Researcher: The target is a hemerythrin domain-containing protein from Streptomyces: MGHGGNVIDELVTDHQEVEEIFRRIAALPPGDKERKTYADLATMELIRHCVAEEEYLSPAVRDYVANGGALADEELKDHARAEQIMEDLASHEAVEAQFDRLISVVIIEIRAHMADEEGRLFPRLRAACSEDTLDELGDKARRAKEAALIRSHPSAPGASPGNKLLAPDTGPIDRMLCALTGRGKQD

The starting minibinder is: HRERRRKIMKRLLRKARKVLKALRKKGSKDAGDDSSLYHYLYKFYKKMGGSDSSDDDLSELVAALRVFLFRLRMRHRKARRRRRRRRR

This is the structural model for those sequences.
């Protein structure tokens, strides 16, 4: 029962998980190496989240929401800016003063973006779409987030539990490859 | 939809190849694994030229390529900063 939420439920849950990571970062003193560990985790979660939004949420906003093209364009610009800052952040270690500046900017900008989505964009999408449409988009967004789990070697340091879902014999990319080589491949 | 997705995927693959070449030149320890994933995604992209692929399959590959490119850029920036720090 817990896995069938609509697209808005899915994305709000992502926001809650990111906010928890941000709170853990804020609770650690500057220079603590765990701030870097949490920042890298938040960065990868946010990129997967943003990509799923770009593939399924933004087109739905364009198609269903009044003035949706402008709203979707604004969202894409926010994502591009955030991705650039997070890329820079990832190149620094927790002991660097620049890390402290970058993580502060990331936290402020991402919180504002999440609040704007939950307070403005998501209510408009909810009002414009049937419950069935929102459920279908939720399934698709979850699949996109799964496909976006880029496999590291199983023995690689820092491999997340999600990376194992992309193993050659069971991953979403392998499923896509099987579909492309033909149905009934057992010829 | 399909033409736009294919154009996006082609652009993402071109960018990923450039970053991967830079990582290989810098001797990144992850370059071999990244090259294997690049070739895997490229083969998948080539297969998607057929009419059997759904729009969702294309979107999932775009998502994978977006995250792959971001990961390559992260590693490239990290490798560049490590070399500068080691020279001190």
């Amino acid at each position: 029962m817990g896995h069938g939420g609509n697209v808005i439920d899915e994305l709000v849950t992502d926001h809650q998980e990111v906010e928890e990571i941000f709170r853990r970062i804020a609770a650690l003193p500057p220079g603590d190496k765990e701030r870097k560990t949490y920042a890298d985790l938040a960065t990868m979660e946010l990129i997967r989240h943003c990509v799923a939004e770009e593939e399924y949420l933004s087109p739905a906003v364009r198609d269903y929401v009044a003035n949706g093209g402008a709203l979707a364009d604004e969202e894409l610009k926010d994502h591009a800016r955030a991705e650039q800052i997070m890329e820079d952040l990832a190149s620094h270690e927790a002991v660097e003063a620049q890390f402290d500046r970058l993580i502060s900017v990331v936290i402020i900008e991402i919180r504002a973006h999440m609040a704007d989505e939950e307070g403005r964009l998501f209510p408009r999408l909810r009002a414009a779409c049937s419950e069935d449409t929102l459920d279908e988009l939720g399934d698709k967004a979850r699949r996109a987030k799964e496909a976006a789990l880029i496999r590291s070697h199983p023995s690689a340091p820092g491999a997340s539990p999600g990376n194992k879902l992309l193993a050659p014999d069971t991953g979403p990319i392998d499923r896509m490859l099987c579909a492309l080589t033909g149905r009934g491949k057992q010829d | 939809h399909r033409e736009r997705r294919r154009k996006i995927m082609k652009r993402l693959l071109r960018k990923a190849r450039k970053v991967l070449k830079a990582l290989r030149k810098k001797g990144s320890k992850d370059a071999g694994d990244d090259s294997s994933l690049y070739h895997y995604l490229y083969k998948f992209y080539k297969k998607m030229g057929g009419s059997d692929s759904s729009d969702d399959d294309l979107s999932e590959l775009v998502a994978a390529l977006r995250v792959f490119l971001f990961r390559l850029r992260m590693r490239h920036r990290k490798a560049r900063r490590r070399r500068r720090r080691r020279r001190r």

Modeller: Every structure and binding verdict here comes from computation, not from experiment.

Researcher: The first round mutates the binder with Y40F, R66Y and R77L. What happens?

Modeller: The set is predicted to impair binding severely, so the starting design stays as the reference that each round builds on. In helix 3, Arg66 forms salt bridges with the target's Glu54 and Glu83, and Arg77 with its Asp88, while Tyr40 in helix 2 has no stable contact. The variant cannot be placed reliably. Removing positive charges from an acidic surface may be why, but no mutation is isolated.

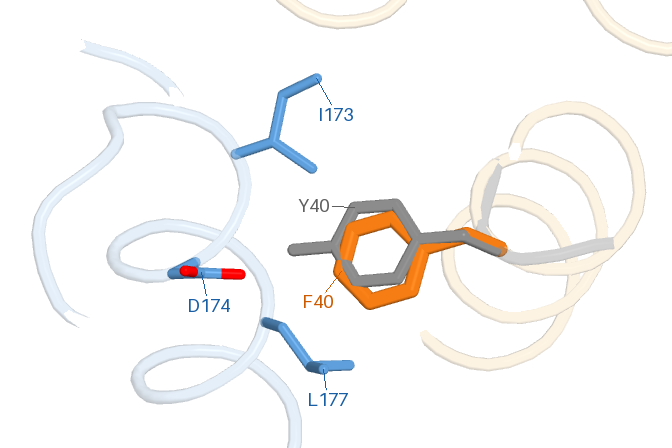
Y40F, overlaid on the earlier pose near target Ile173, Asp174 and Leu177, with the old side chain gray, the new one orange and target residues blue. These views use one predicted model apiece and draw its polar contacts as dashes; the text follows the consensus of the predictions, so the two can differ.

Researcher: What about F70L alone?

Modeller: It is predicted to be very damaging and is dropped. Phe70, in helix 3, rests against the target's Thr43, Ile47, Glu83, Met86 and Glu87. With leucine, no dependable binding arrangement emerges, suggesting that this patch needs the broad aromatic ring.

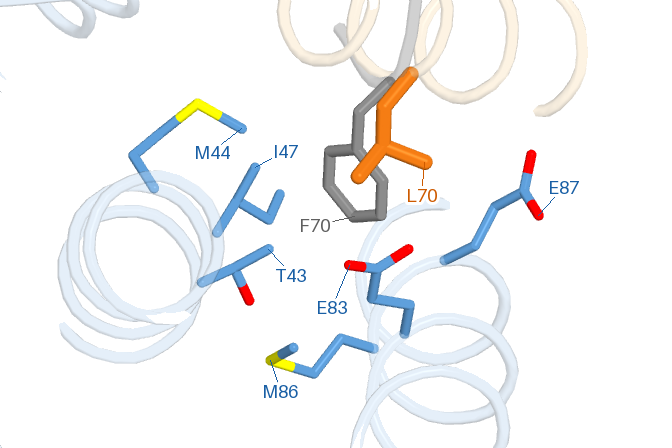
F70L with target Thr43, Met44, Ile47, Glu83, Met86 and Glu87.

Researcher: And R81K, further along that helix?

Modeller: It is predicted to be tolerated, with no gain, so the reference stands. Both side chains hydrogen-bond to the backbone of target Ser91 and pair with its Glu96, while packing against its His92 becomes a hydrogen bond. Either long, positive residue seems to serve.

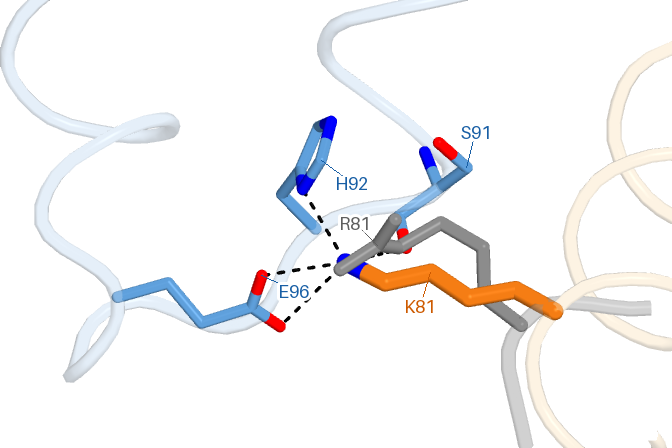
R81K with target Ser91, His92 and Glu96.

Researcher: How do S53Q and R73Q fare?

Modeller: They are predicted to impair binding greatly and are discarded. Loop position 53 has no lasting contact either way, and Gln73 in helix 3 lies against target Glu87 as arginine does. The binder shifts and its Phe70 loses target Glu83, but these changes hardly explain so large a drop.

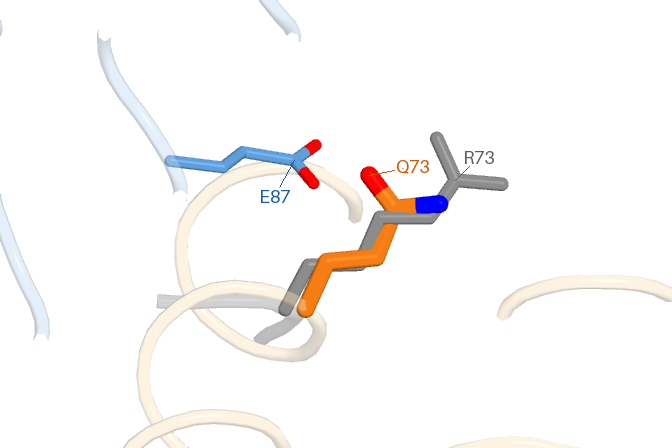
R73Q with target Glu87.

Researcher: What comes of L37V, D52E and F70L together?

Modeller: This round is predicted to be highly damaging, and the reference holds. Leu37 in helix 2 only grazes target Arg151, and Asp52 in a loop has no regular partner. The variant finds no trustworthy placement, and F70L alone is enough to cause that.

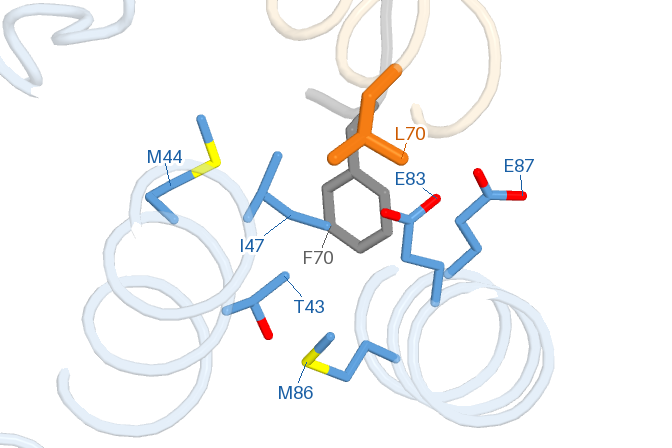
F70L amid target Thr43, Met44, Ile47, Glu83, Met86 and Glu87.

Researcher: And M74V, in helix 3?

Modeller: It is predicted to improve binding and becomes the reference. Methionine contacts target Ala90, whereas valine also meets its Glu87 and Ser91. The compact, branched side chain may let the helix settle more snugly. The binder shifts, giving up salt bridges from its Asp56 and Arg81, while Arg81 gains a hydrogen bond to target Ser91.

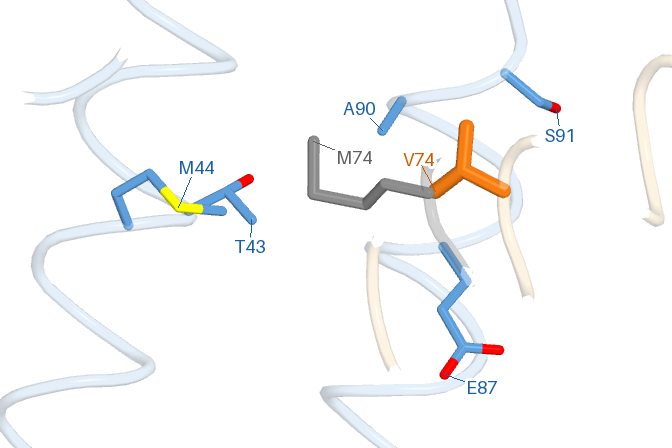
M74V with target Thr43, Met44, Glu87, Ala90 and Ser91.

Researcher: What do Y40D and R71I do?

Modeller: The predicted effect is neutral, so neither is kept. Position 40 remains without a stable partner. Arg71 in helix 3 also has none in this reference, and isoleucine merely brushes target Leu177 and Thr181. Both positions appear peripheral.

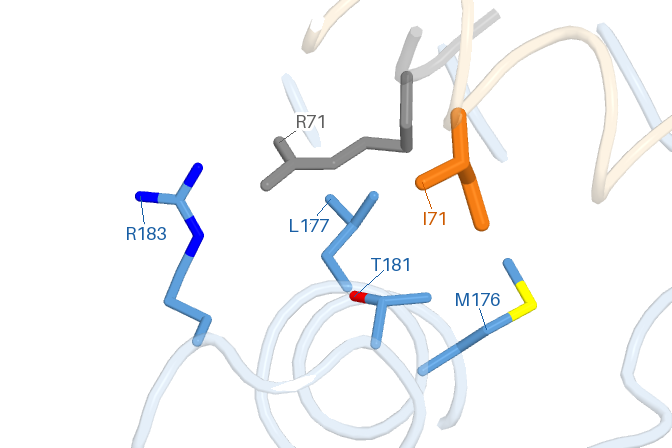
R71I with target Met176, Leu177, Thr181 and Arg183.

Researcher: How about R66F with R73L?

Modeller: The pair is predicted to impair binding sharply and is set aside. Arg66 loses its salt bridges to target Glu54 and Glu83, and Arg73 the one it now makes to target Glu87. The binder docks differently, with Phe66 on the target's Asp40 and Met44, and Leu73 on its Ile47. The charges probably help orient helix 3, though their roles cannot be separated here.

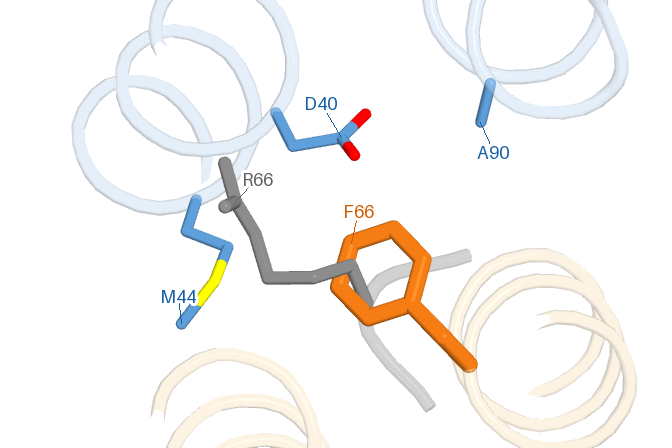
R66F, with the old binder overlaid on the new pose, near target Asp40, Met44 and Ala90.

Researcher: And K25A, in helix 1?

Modeller: Predicted binding is essentially unchanged, as is the reference. Neither lysine nor alanine holds a contact with the target, which likely explains the indifference.

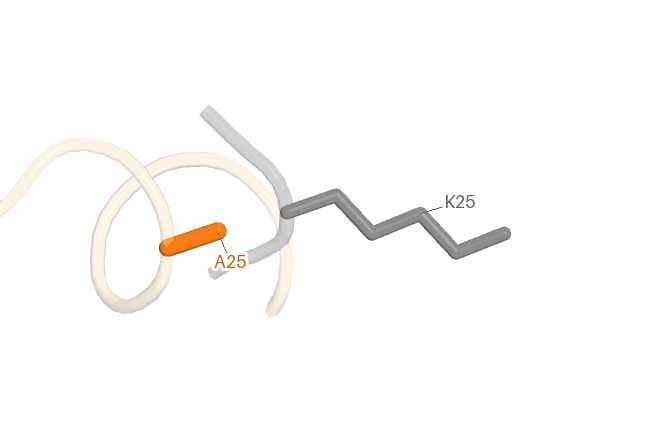
K25A, with no target residue near enough to draw.

Researcher: What follows from I8R and S59V?

Modeller: Together they are predicted to be advantageous, and both enter the reference. In helix 1, Ile8 has no steady partner, but arginine forms a salt bridge with target Glu55. In helix 3, Ser59 skims the target's Glu55 and Tyr56, whereas valine nestles against both and its Ala144. Charge pairing, added nonpolar packing or both could account for the gain.

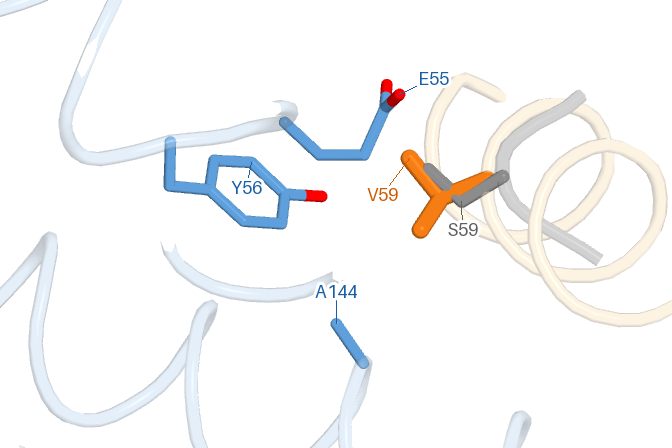
S59V with target Glu55, Tyr56 and Ala144.

Researcher: What does R66K do?

Modeller: Lysine is predicted to be tolerated, though the reference keeps arginine. Both lie against target Val51 and pair with its Glu54 and Glu83. Set beside the rounds with aromatic residues here, this suggests that positive charge is what matters.

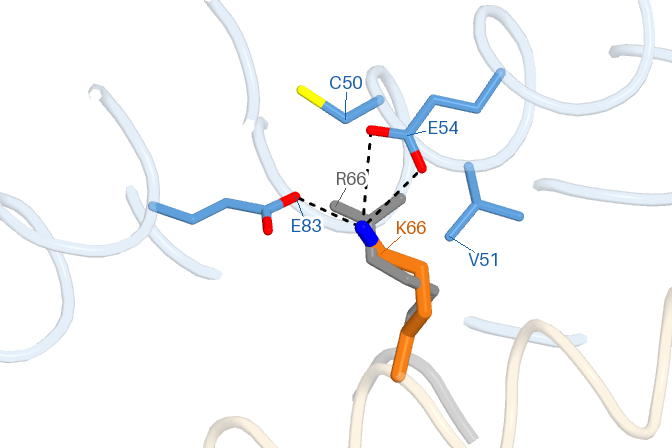
R66K with target Cys50, Val51, Glu54 and Glu83.

Researcher: And L37M?

Modeller: It is predicted to make little difference and is not adopted. Leu37 now leans on target Met176, and methionine loses that contact, so it seems to contribute little.

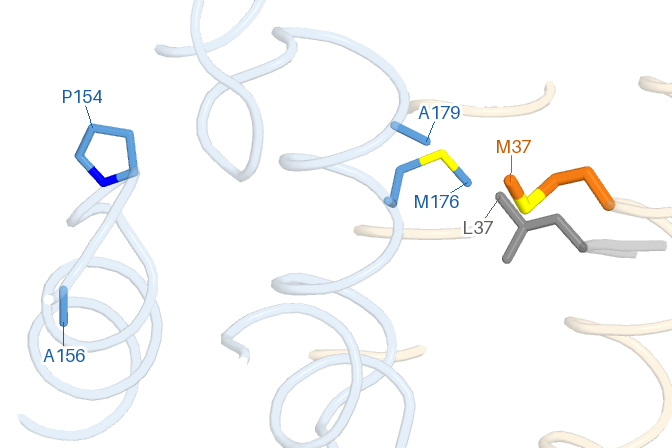
L37M with target Pro154, Ala156, Met176 and Ala179.

Researcher: How do R8Y and E60D compare with the reference?

Modeller: They leave predicted binding about level and are not carried forward. Tyr8 gives up the salt bridge to target Glu55. In helix 3, Asp60 keeps glutamate's contact with target Ala147 and adds a salt bridge to its Arg143. The loss and gain may cancel.

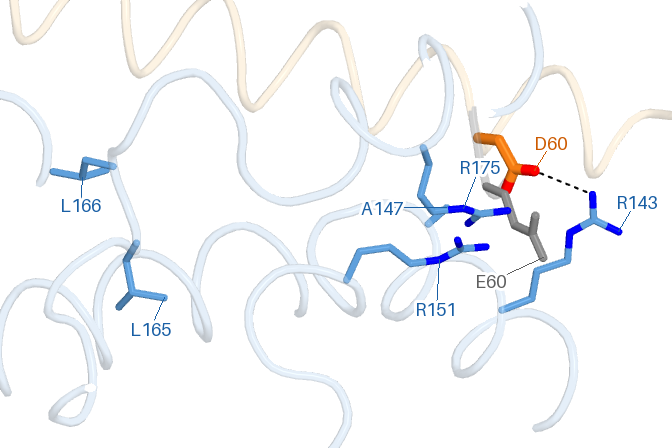
E60D with target Arg143, Ala147, Arg151, Leu165, Leu166 and Arg175.

Researcher: And Y40W, E60D and R73Q?

Modeller: The combination is predicted to be tolerated, without displacing the reference. Trp40 loses tyrosine's faint contact with target Lys164, and Asp60 trades target Ala147 for a salt bridge to its Arg143. Gln73 still rests on target Glu87 but loses the charge pairing. So R73Q, earlier part of a large predicted drop, is not harmful in every setting.

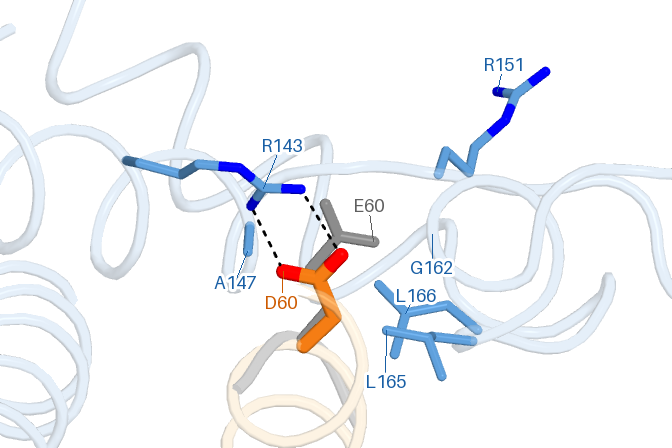
E60D with target Arg143, Ala147, Arg151, Gly162, Leu165 and Leu166.

Researcher: What about V62I, A63I and A64I, neighbours in helix 3?

Modeller: They are predicted to improve binding, giving a new reference. Ala63 touches the target's Ala147 and Ala148, while isoleucine spans its Arg48, Val51, Lys145 and Ala148. Ile62 meets target Glu55 more lightly than valine does, and position 64 has no stable contact either way. Better filling of space at 63 is a plausible cause, but it is not isolated, and the shifted binder also gains contacts through its Leu37 and Asp56.

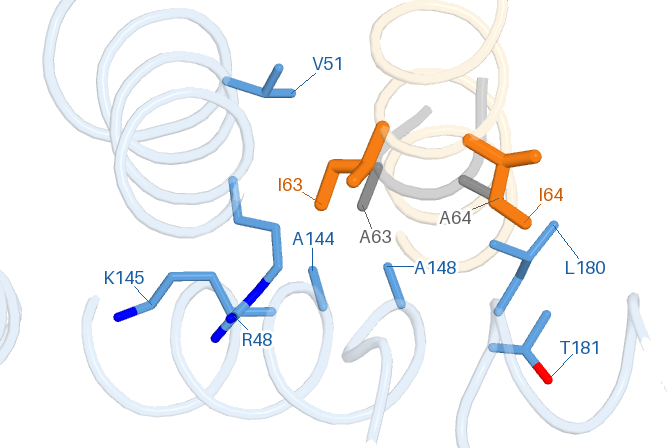
A63I and A64I with target Arg48, Val51, Ala144, Lys145, Ala148, Leu180 and Thr181.

Researcher: Which design is best overall?

Modeller: This one, carrying I8R, S59V, V62I, A63I, A64I and M74V. It is predicted to bind far better than the start, with a confidently modelled interface: HRERRRKRMKRLLRKARKVLKALRKKGSKDAGDDSSLYHYLYKFYKKMGGSDSSDDDLVELIIILRVFLFRLRVRHRKARRRRRRRRR

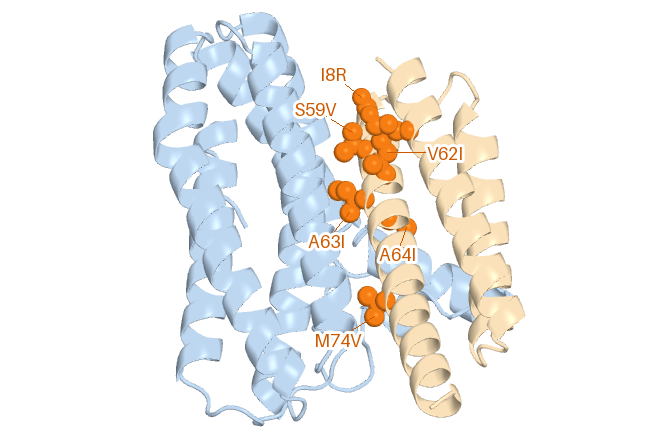
The final complex, with the target pale blue, the binder pale orange and side chains that differ from the start as orange spheres.

Researcher: What does this target want from a binder?

Modeller: The predictions favor helix 3 as the main binding surface, with Phe70 on the patch around target Ile47 and Met86. They also favor branched nonpolar residues along that face: Val74 by target Ala90 and, with credit shared among mutations, Val59 by its Tyr56 and Ile63 by its Val51 and Ala148.

Around these, positive side chains suit the target's acidic groups: arginine or lysine at 66 for Glu54 and Glu83, Arg5 and Arg8 for Glu55, and Arg73 and Arg77 for Glu87, although 8 and 73 are replaceable in some combinations. The predictions argue against shrinking Phe70 to leucine, or swapping Arg66 for an aromatic residue while Arg73 or Arg77 becomes leucine. The changes tried at peripheral binder positions 25, 37, 40 and 71 bring no predicted gain.